# A nanobody against a DUF985 protein

Our starting design is a nanobody of 117 residues, modeled against a DUF985 domain-containing protein from Spirochaetota. Every structure and outcome here is a computational prediction, and none comes from an assay.

The target sequence: MNLKEYAKTFDLLPLEGEGGFFRRVHTFKDGSVIYYALDKEDFSHTHRLMTEEVWFHLDGSPVTIVLIDPEGNEEEHLLDKSNPILVVPGLWWQSARPKEGAALCATVMSPAWNEEEFTLAEEAFVNLHPKTRRLVQ

The starting nanobody: EVQLVESGGGLVQTGGSLRLSCTASGSISSFPHMGWYRQVPGTQYELVAGIVSRTTLVYEDSVKGRFTISRDNAKNTLYLQMNSLKPEDTGMYYCAGVDILFGRASWGQGTQVTVSS

The predicted pose of the binder on its target:
């Protein structure tokens, strides 16, 4: 399934700034759940959230996720059928890109996603972090 | 509002050496993440060398083994030692402090490096 097919099947819209396609599935008292679809060309660019986010692999390509902790150390993770859940701590930077084709994920945030809690990285910051740079270039 | 000032650029022959310095108006020890970037005329900025978390060194592949980044907190200065210079190293060199919380850089004014063949 390609990215356009995921977007049509699950009624997804472009996610401005970060990249990829999403739809909010549910908002509960202290959180929210979305579908999130991405491919090698339209993916989750380097960003930071103030709060915790949990990724779930649902379908398609394995997804490489590179995290940057508050000290600047990088962690590389593979989200796939064998390792379908990844917790991203708040204030850590994250980038995500599929290895092969398109992928469908879900993410949960607590508290719910808020534009004021979202920050995109500048290119100078990305370039200082080799694993992140290799993923997003 | 920390200001960064680069110096040490100039004209040098191929194979020569230069040492760039970057002095901060505040303490550079408050910048755990710093780097040297360059802009070749008509191109984008690229990382040359960086220090992450005060101690982890990062180098662009084309300068590895020729350039050395270092810092001296007592002199409040970040250095870039550039050896075996090539014409391709010609460009404007900038010092930057990188804020990991906001993912952005504070830039100096730049110092020109020109390597003649």
């Amino acid at each position: 399934m390609n990215l356009k097919e995921y977007a049509k099947t699950f009624d997804l819209l472009p996610l401005e700034g970060e990249g990829g396609f999403f739809r909010r599935v549910h908002t509960f008292k202290d959180g929210s759940v979305i579908y999130y679809a991405l491919d090698k060309e339209d993916f989750s660019h380097t960003h930071r959230l103030m709060t915790e986010e949990v990724w779930f692999h649902l379908d398609g390509s394995p997804v490489t996720i590179v995290l940057i902790d508050p000290e600047g150390n990088e962690e590389e993770h593979l989200l796939d059928k064998s390792n379908p859940i990844l917790v991203v701590p708040g204030l850590w930077w994250q980038s995500a890109r599929p290895k092969e084709g398109a992928a469908l994920c879900a993410t949960v945030m607590s508290p719910a996603w808020n534009e004021e809690e979202f920050t995109l990285a500048e290119e100078a910051f990305v370039n200082l972090h080799p694993k992140t740079r290799r993923l997003v270039q | 509002e920390v200001q960064l000032v680069e110096s040490g650029g100039g004209l040098v022959q191929t194979g020569g050496s230069l040492r760039l310095s970057c002095t901060a108006s505040g303490s550079i020890s408050s910048f755990p993440h710093m780097g040297w970037y360059r802009q070749v005329p008509g191109t984008q900025y690229e990382l040359v060398a960086g220090i992450v978390s005060r101690t982890t060194l990062v180098y662009e592949d084309s300068v590895k083994g020729r350039f050395t980044i270092s810092r001296d907190n007592a002199k409040n200065t970040l250095y870039l030692q550039m050896n075996s210079l090539k014409p391709e190293d010609t460009g404007m060199y900038y010092c930057a402090g990188v804020d990991i919380l906001f993912g952005r850089a504070s830039w100096g004014q730049g110092t020109q490096v020109t390597v003649s063949s």

We number sequentially along each chain, without an antibody numbering scheme. The binder's CDR3 holds on largely through its backbone, which hydrogen-bonds to the target's Arg48, Trp93 and Glu122, while its Val98 and Ile100 side chains rest against the target's Phe125. In CDR2, Val52 meets the target's Gly72 and Leu128, Ser53 bonds to the backbone of target Glu71, and Val58 touches target Pro130. Framework residues Tyr37, Leu47 and Trp107 cover the target helix carrying Ala124, Asn127 and Leu128.

Each mutant is built on the best design so far, the current lead, and compared with it. Mutations always refer to the binder.

## CDR2 and CDR3 across the site

We check Gly50Glu with Arg104Lys in silico, and the pair looks like a downgrade. In CDR3, lysine lies against the target's Glu122 just as arginine does. In CDR2, Gly50 grazes the target's Leu128, but glutamate finds no stable partner, and the binder's Tyr37 loses its hold on target Ala124. A charge beside a leucine may be unwelcome, though we cannot separate the two mutations.

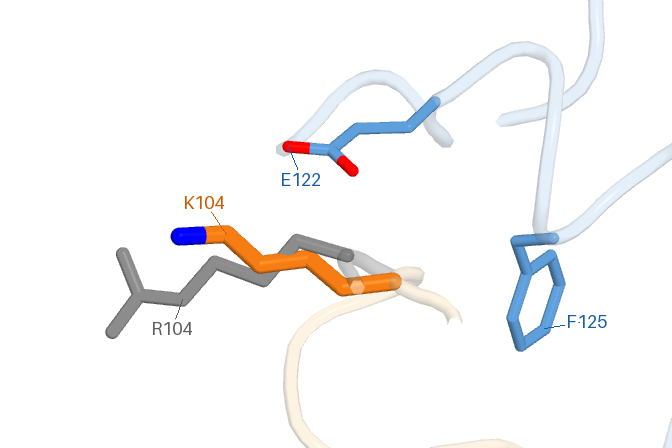
Arg104Lys near target Glu122 and Phe125, with the old side chain in gray, the new one in orange and target residues in blue. Each close-up shows one of several predicted models, with close polar atoms joined by dashes; the text counts only contacts that most of the models share.

Val58Glu with Leu101Ile leaves us a weaker binder, by prediction. Position 101 keeps its backbone hydrogen bond to the target's Arg48, but Glu58 gives up valine's contact with target Pro130 and gains nothing lasting. The whole binder shifts, and its Tyr37 moves from the target's Ala124 to Leu128.

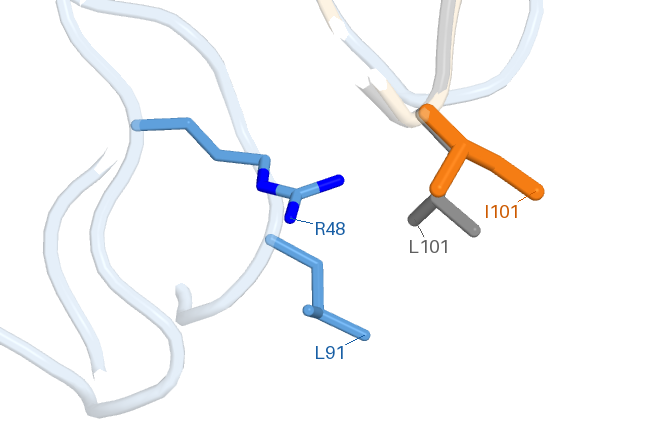
Leu101Ile near target Arg48 and Leu91.

Next come Val58Glu, Leu101Ile and Gly103Ser together, and the computed effect is strongly unfavorable. The model cannot place this mutant reliably, so we have no new contacts to read. The extra mutation replaces a CDR3 glycine that bonds backbone to backbone with the target's Glu122, and the loop may struggle to accommodate a side chain there.

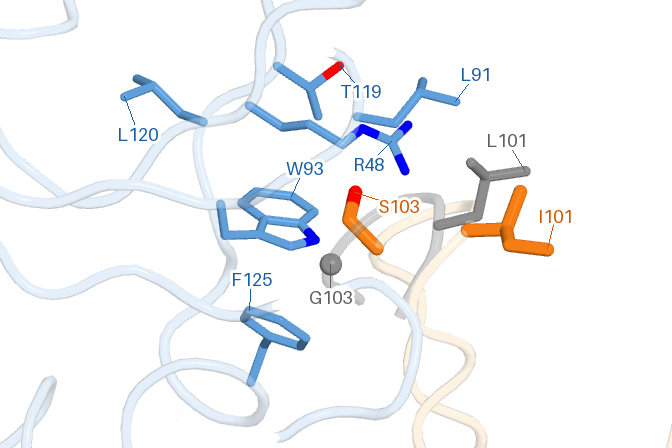
Gly103Ser and Leu101Ile with target Arg48, Leu91, Trp93 and Phe125.

Now we model Ser53Gly, Val58Ile and Arg104Glu, and they appear to impair binding severely. No dependable pose emerges. Glycine removes the hydroxyl near the target's Glu71, isoleucine adds bulk by target Pro130, and glutamate puts a negative charge beside target Glu122. Repulsion is plausible, but any of the three could contribute.

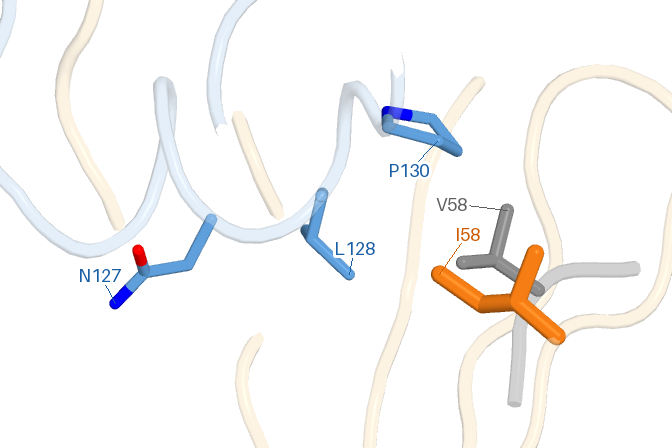
Val58Ile near target Asn127, Leu128 and Pro130.

## CDR3 beside the target's Trp93 and Phe125

The Gly103Ser mutant is predicted to lose a great deal of affinity. With only this glycine replaced, the binder has no convincing position on the target. In the starting loop, then, even a small side chain is enough to unsettle the model, perhaps by disturbing the backbone pairing with the target's Glu122.

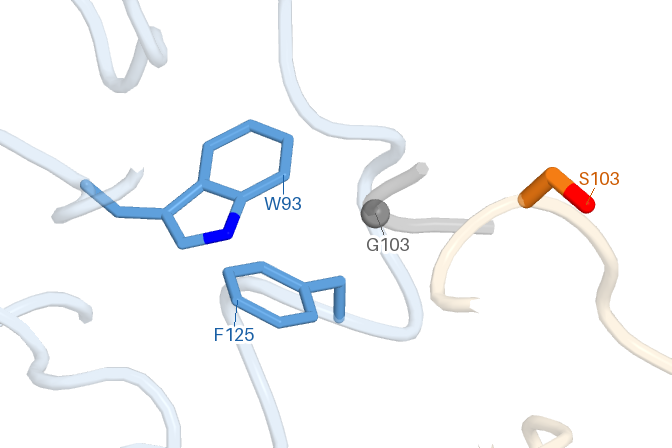
Gly103Ser laid onto the earlier design's pose, beside target Trp93 and Phe125.

Asp99Glu with Gly103Ser is predicted to bind more strongly than the current lead. Ser103 now nestles against the target's Trp93, Ala121 and Phe125 and hydrogen-bonds to the backbone of Glu122. The binder's His33, in CDR1, also gains contacts with target Phe125 and Leu128 and a hydrogen bond to His129.

Glu99 only brushes the target's Phe125, as the aspartate does, so its contacts don't explain the reversal. Its longer side chain may let the loop settle in a way that accepts serine. We carry both mutations forward.

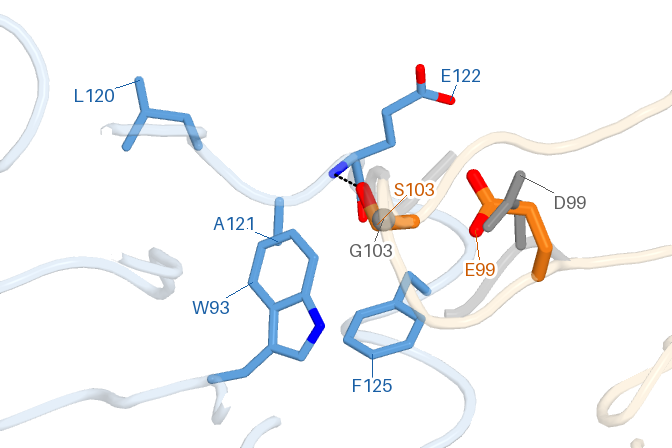
Gly103Ser and Asp99Glu with target Trp93, Ala121, Glu122 and Phe125.

We check Phe102Thr in silico, and it looks like an upgrade. The phenylalanine in CDR3 leans on the target's Arg48, whereas threonine only skims Arg48, Trp93 and Thr119. The binder's His33 also loses its new contacts, so the contacts do not account for the gain. Perhaps a smaller, polar residue is easier to fit at this polar edge. Thr102 joins the current lead.

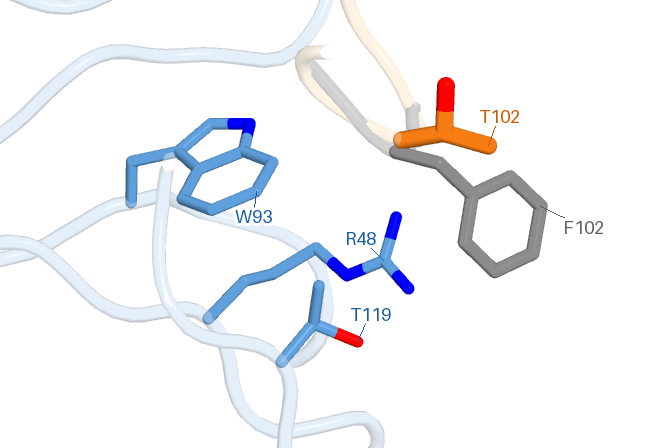
Phe102Thr near target Arg48, Trp93 and Thr119.

Ser53Gly, Leu101Asp and Ser103Leu leave the predicted binder much weaker, with no trustworthy pose. Position 53 loses its hydroxyl near the target's Glu71. Aspartate might seem a match for target Arg48, but the existing bond there uses the binder's backbone. Leucine may be too large for serine's niche by target Trp93 and Phe125, although nothing isolates it.

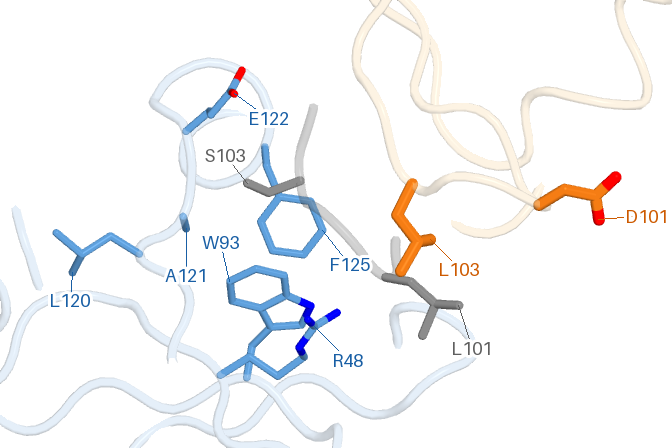
Ser103Leu and Leu101Asp laid onto the earlier design's pose, with target Arg48, Trp93, Glu122 and Phe125.

## CDR1 and CDR2 around the target's Glu71 and His129

For His33Ser, Ser53Gly and Val58Glu together, the computed effect is favorable. Where histidine makes only glancing contacts, Ser33 sits against the target's Leu128 and His129 and hydrogen-bonds to His129. Gly53 gives up the bond to the backbone of target Glu71, and the binder's Pro32 comes to rest against that residue. Glu58 keeps the contact with target Pro130 and adds salt bridges to Arg133 and Arg134, a natural pairing of charges. The binder's Tyr37 switches its hydrogen bond from target Ala124 to Asn127.

Notice that Ser53Gly and Val58Glu have both appeared in mutants predicted to be weaker. Their value seems to depend on the surrounding residues and on how the binder sits. All three mutations enter the current lead.

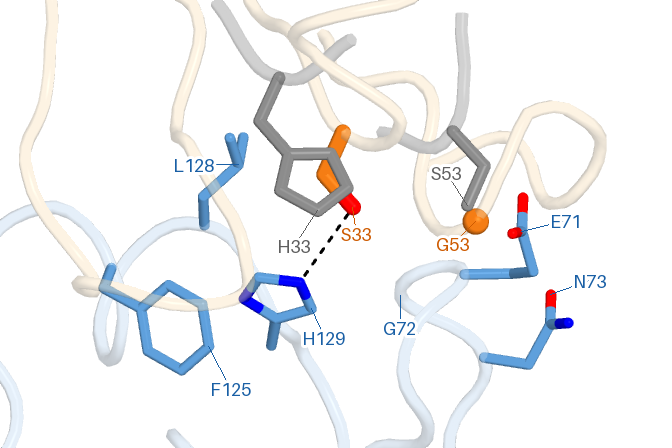
His33Ser and Ser53Gly with target Glu71, Gly72, Asn73, Leu128 and His129.

We model Ser33Asn with Gly53Asn, and the pair appears to impair binding. Asn33 loses the bond to the target's His129 and scarcely reaches Leu128. Asn53 gains contact with target Glu71, but the binder's Pro32 loses it, and Tyr37 returns to target Ala124. The larger side chains may keep these loops from seating closely.

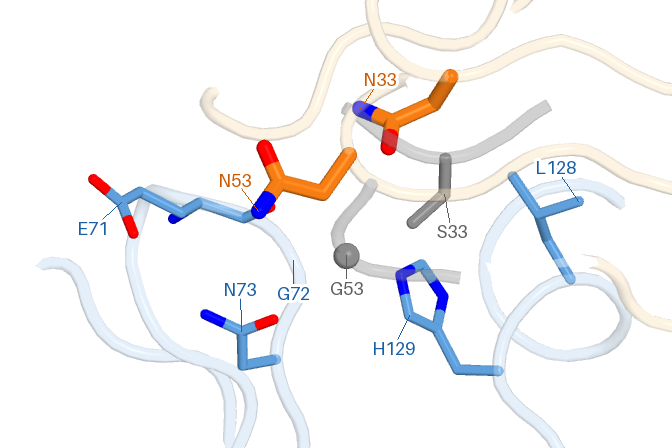
Ser33Asn and Gly53Asn with target Glu71, Gly72, Asn73, Leu128 and His129.

## The two flanks of the site

The Leu101Ile mutant is expected to keep about the same affinity as the current lead. Either residue hydrogen-bonds to the target's Arg48 through its backbone, which is probably why swapping these similar side chains matters little. We keep leucine.

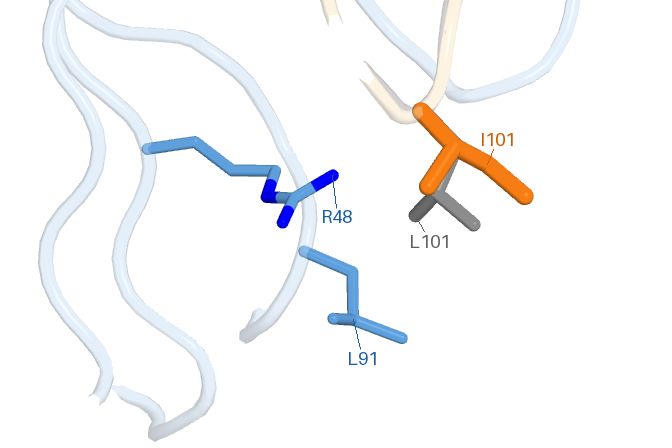
Leu101Ile beside target Arg48 and Leu91.

Ser103Gly is predicted to bind far more weakly than the current lead. Glycine still pairs with the backbone of the target's Glu122, but the close fit against Trp93, Ala121 and Phe125 disappears. The binder's Tyr37 also releases target Asn127. So the same serine that upsets the starting loop is important in this one, apparently because it now fills a small hollow.

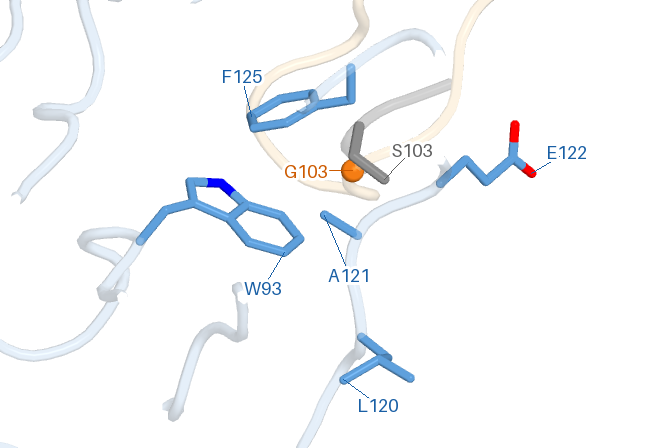
Ser103Gly with target Trp93, Ala121, Glu122 and Phe125.

We check Gly53Ser in silico, and it looks like a downgrade. Serine improves on glycine's light touch, resting on the target's Gly72 and hydrogen-bonding to Asn73. Yet the binder loses its contact from Pro32 to target Glu71, along with its bonds from Ser33 to His129 and from Tyr37 to Asn127. A local gain seems to cost a better fit overall.

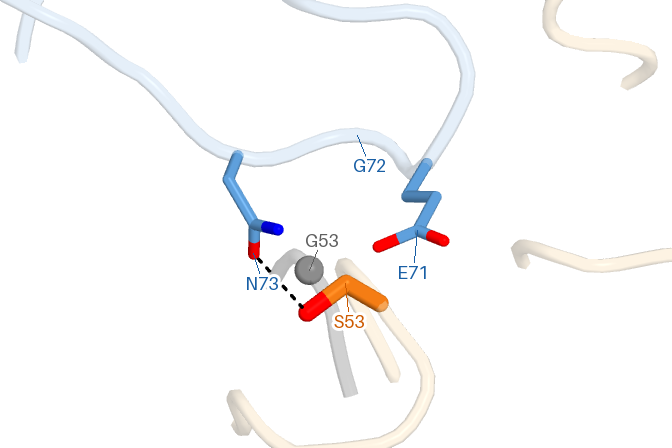
Gly53Ser near target Glu71, Gly72 and Asn73.

## Facing the target's Leu128 and Phe125

Gly50Arg leaves a far weaker binder in the prediction, and the model settles on no reliable pose. Glycine sits just within reach of the target's Leu128. A long, charged side chain may crowd that spot, and target Arg133 nearby would offer a like charge.

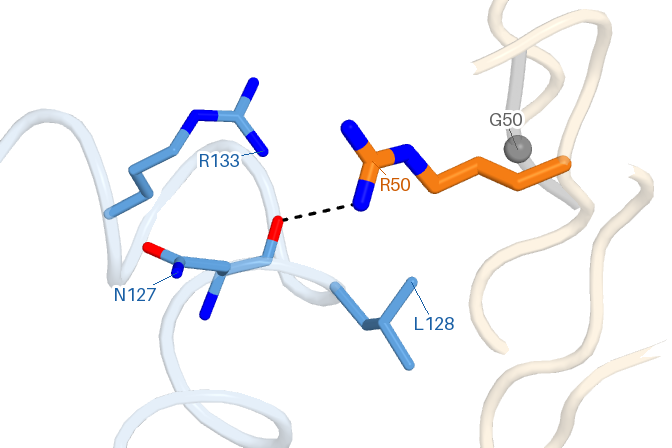
Gly50Arg near target Asn127, Leu128 and Arg133.

For Gly53Asp, Ser103Asp and Arg104Ile, the computed effect is strongly unfavorable. Again there is no credible pose, so we can only reason from the current lead. One aspartate would sit near the target's Glu71 and the other against Trp93 and Phe125, both unpromising places for a negative charge. Isoleucine replaces an arginine that only grazes target Glu122. We cannot apportion the loss.

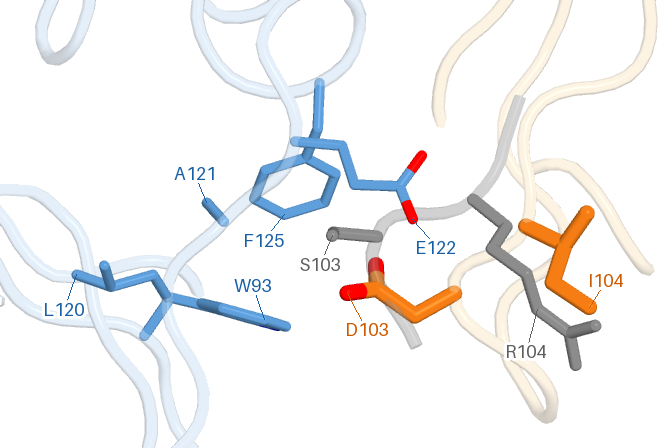
Ser103Asp and Arg104Ile laid onto the earlier design's pose, with target Trp93, Ala121, Glu122 and Phe125.

We model Gly50Phe, and it appears to impair binding. The ring makes contacts that glycine cannot, against the target's Leu128 and Pro130. However, the binder's Ser33 comes away from Leu128, and its Tyr37 loses the bond to target Asn127. Taken with the glutamate and arginine mutants, this suggests that position 50 has little room, even for a hydrophobic residue.

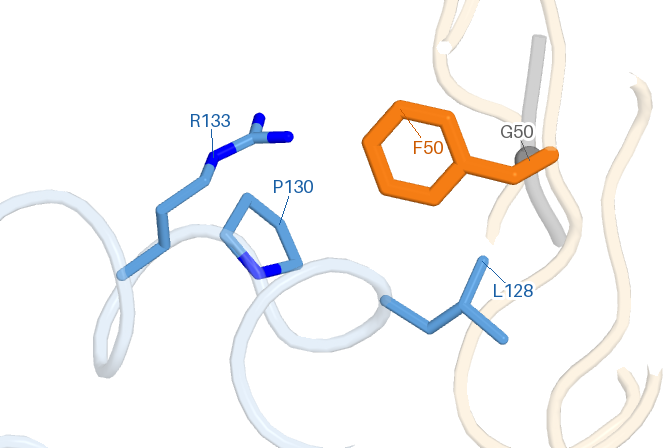
Gly50Phe with target Leu128, Pro130 and Arg133.

The Ser33Asp mutant is predicted to lose much of its affinity. Like serine, aspartate touches the target's Leu128 and hydrogen-bonds to His129, so that bond alone is not enough. The binder's Tyr37, Val52 and Ile100 lose contacts with target Asn127, Pro130 and Gly72, respectively. Holding a charge against this largely nonpolar patch may be costly.

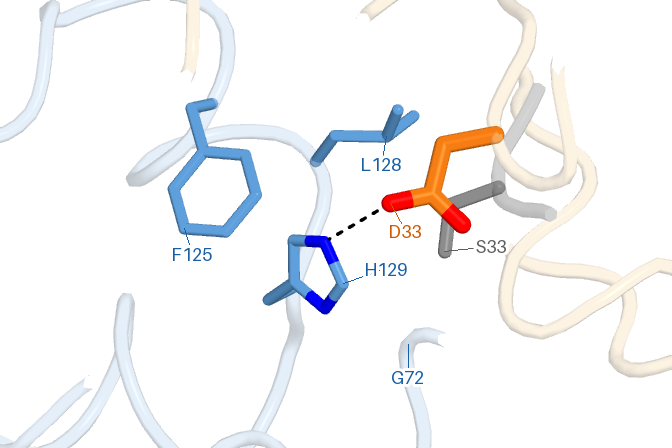
Ser33Asp with target Gly72, Phe125, Leu128 and His129.

Ser33Pro is expected to bind far more weakly than the current lead. Proline keeps the contacts with the target's Leu128 and His129 but loses the hydrogen bond, and it may constrain CDR1 as well. The binder's Tyr37 again lets go of target Asn127. Across these substitutions, position 33 seems to suit a small, uncharged hydrogen-bonding residue.

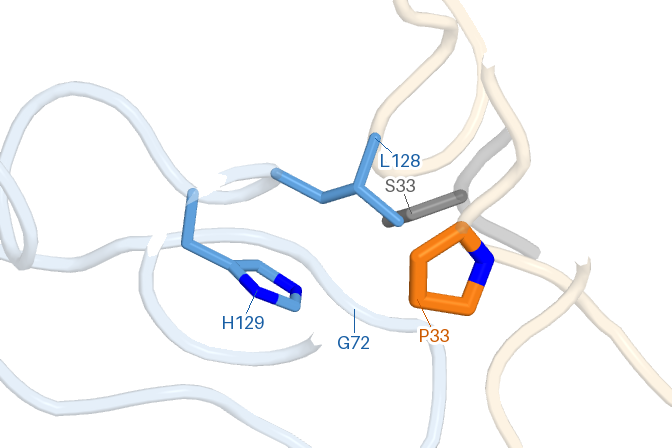
Ser33Pro near target Gly72, Leu128 and His129.

## What this target wants

The best design carries His33Ser, Ser53Gly, Val58Glu, Asp99Glu, Phe102Thr and Gly103Ser. It is predicted to bind far better than the starting nanobody, and its interface is modeled with confidence.

Its sequence: EVQLVESGGGLVQTGGSLRLSCTASGSISSFPSMGWYRQVPGTQYELVAGIVGRTTLEYEDSVKGRFTISRDNAKNTLYLQMNSLKPEDTGMYYCAGVEILTSRASWGQGTQVTVSS

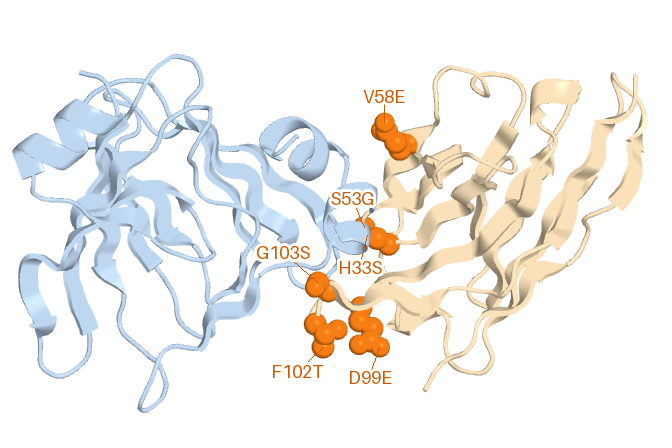
The final complex, with the target in pale blue, the binder in pale orange and the side chains that differ from the start as orange spheres.

The predictions favor a hydrophobic center, with the binder's Val98, Ile100 and Leu47 covering the target's Phe125 and Leu128, and Val52 against His129 and Pro130. These binder positions are never varied, so their role rests on the modeled contacts alone. The same holds for Pro32 against target Glu71, Arg54 in a salt bridge with it, and Tyr37, whose bond to target Asn127 repeatedly disappears in mutants predicted to be weaker.

Around that center, the predictions favor two serines. Binder Ser33 bonds to the target's His129, and Ser103, accompanied by Glu99, fits against target Trp93, Ala121 and Phe125. At the rim, binder Glu58 complements target Arg133 and Arg134 when the pose lets it reach them. The binder's CDR3 backbone anchors to target Arg48 and Trp93, with either leucine or isoleucine at 101 and threonine preferred to phenylalanine at 102.

The predictions favor leaving binder positions 50 and 53 as glycine. They argue against bulk or charge at 50, aspartate or proline at 33, and removing the serine at 103 from the finished loop. Above all, they favor judging a side chain by how the whole binder sits, since a new local contact can cost several others.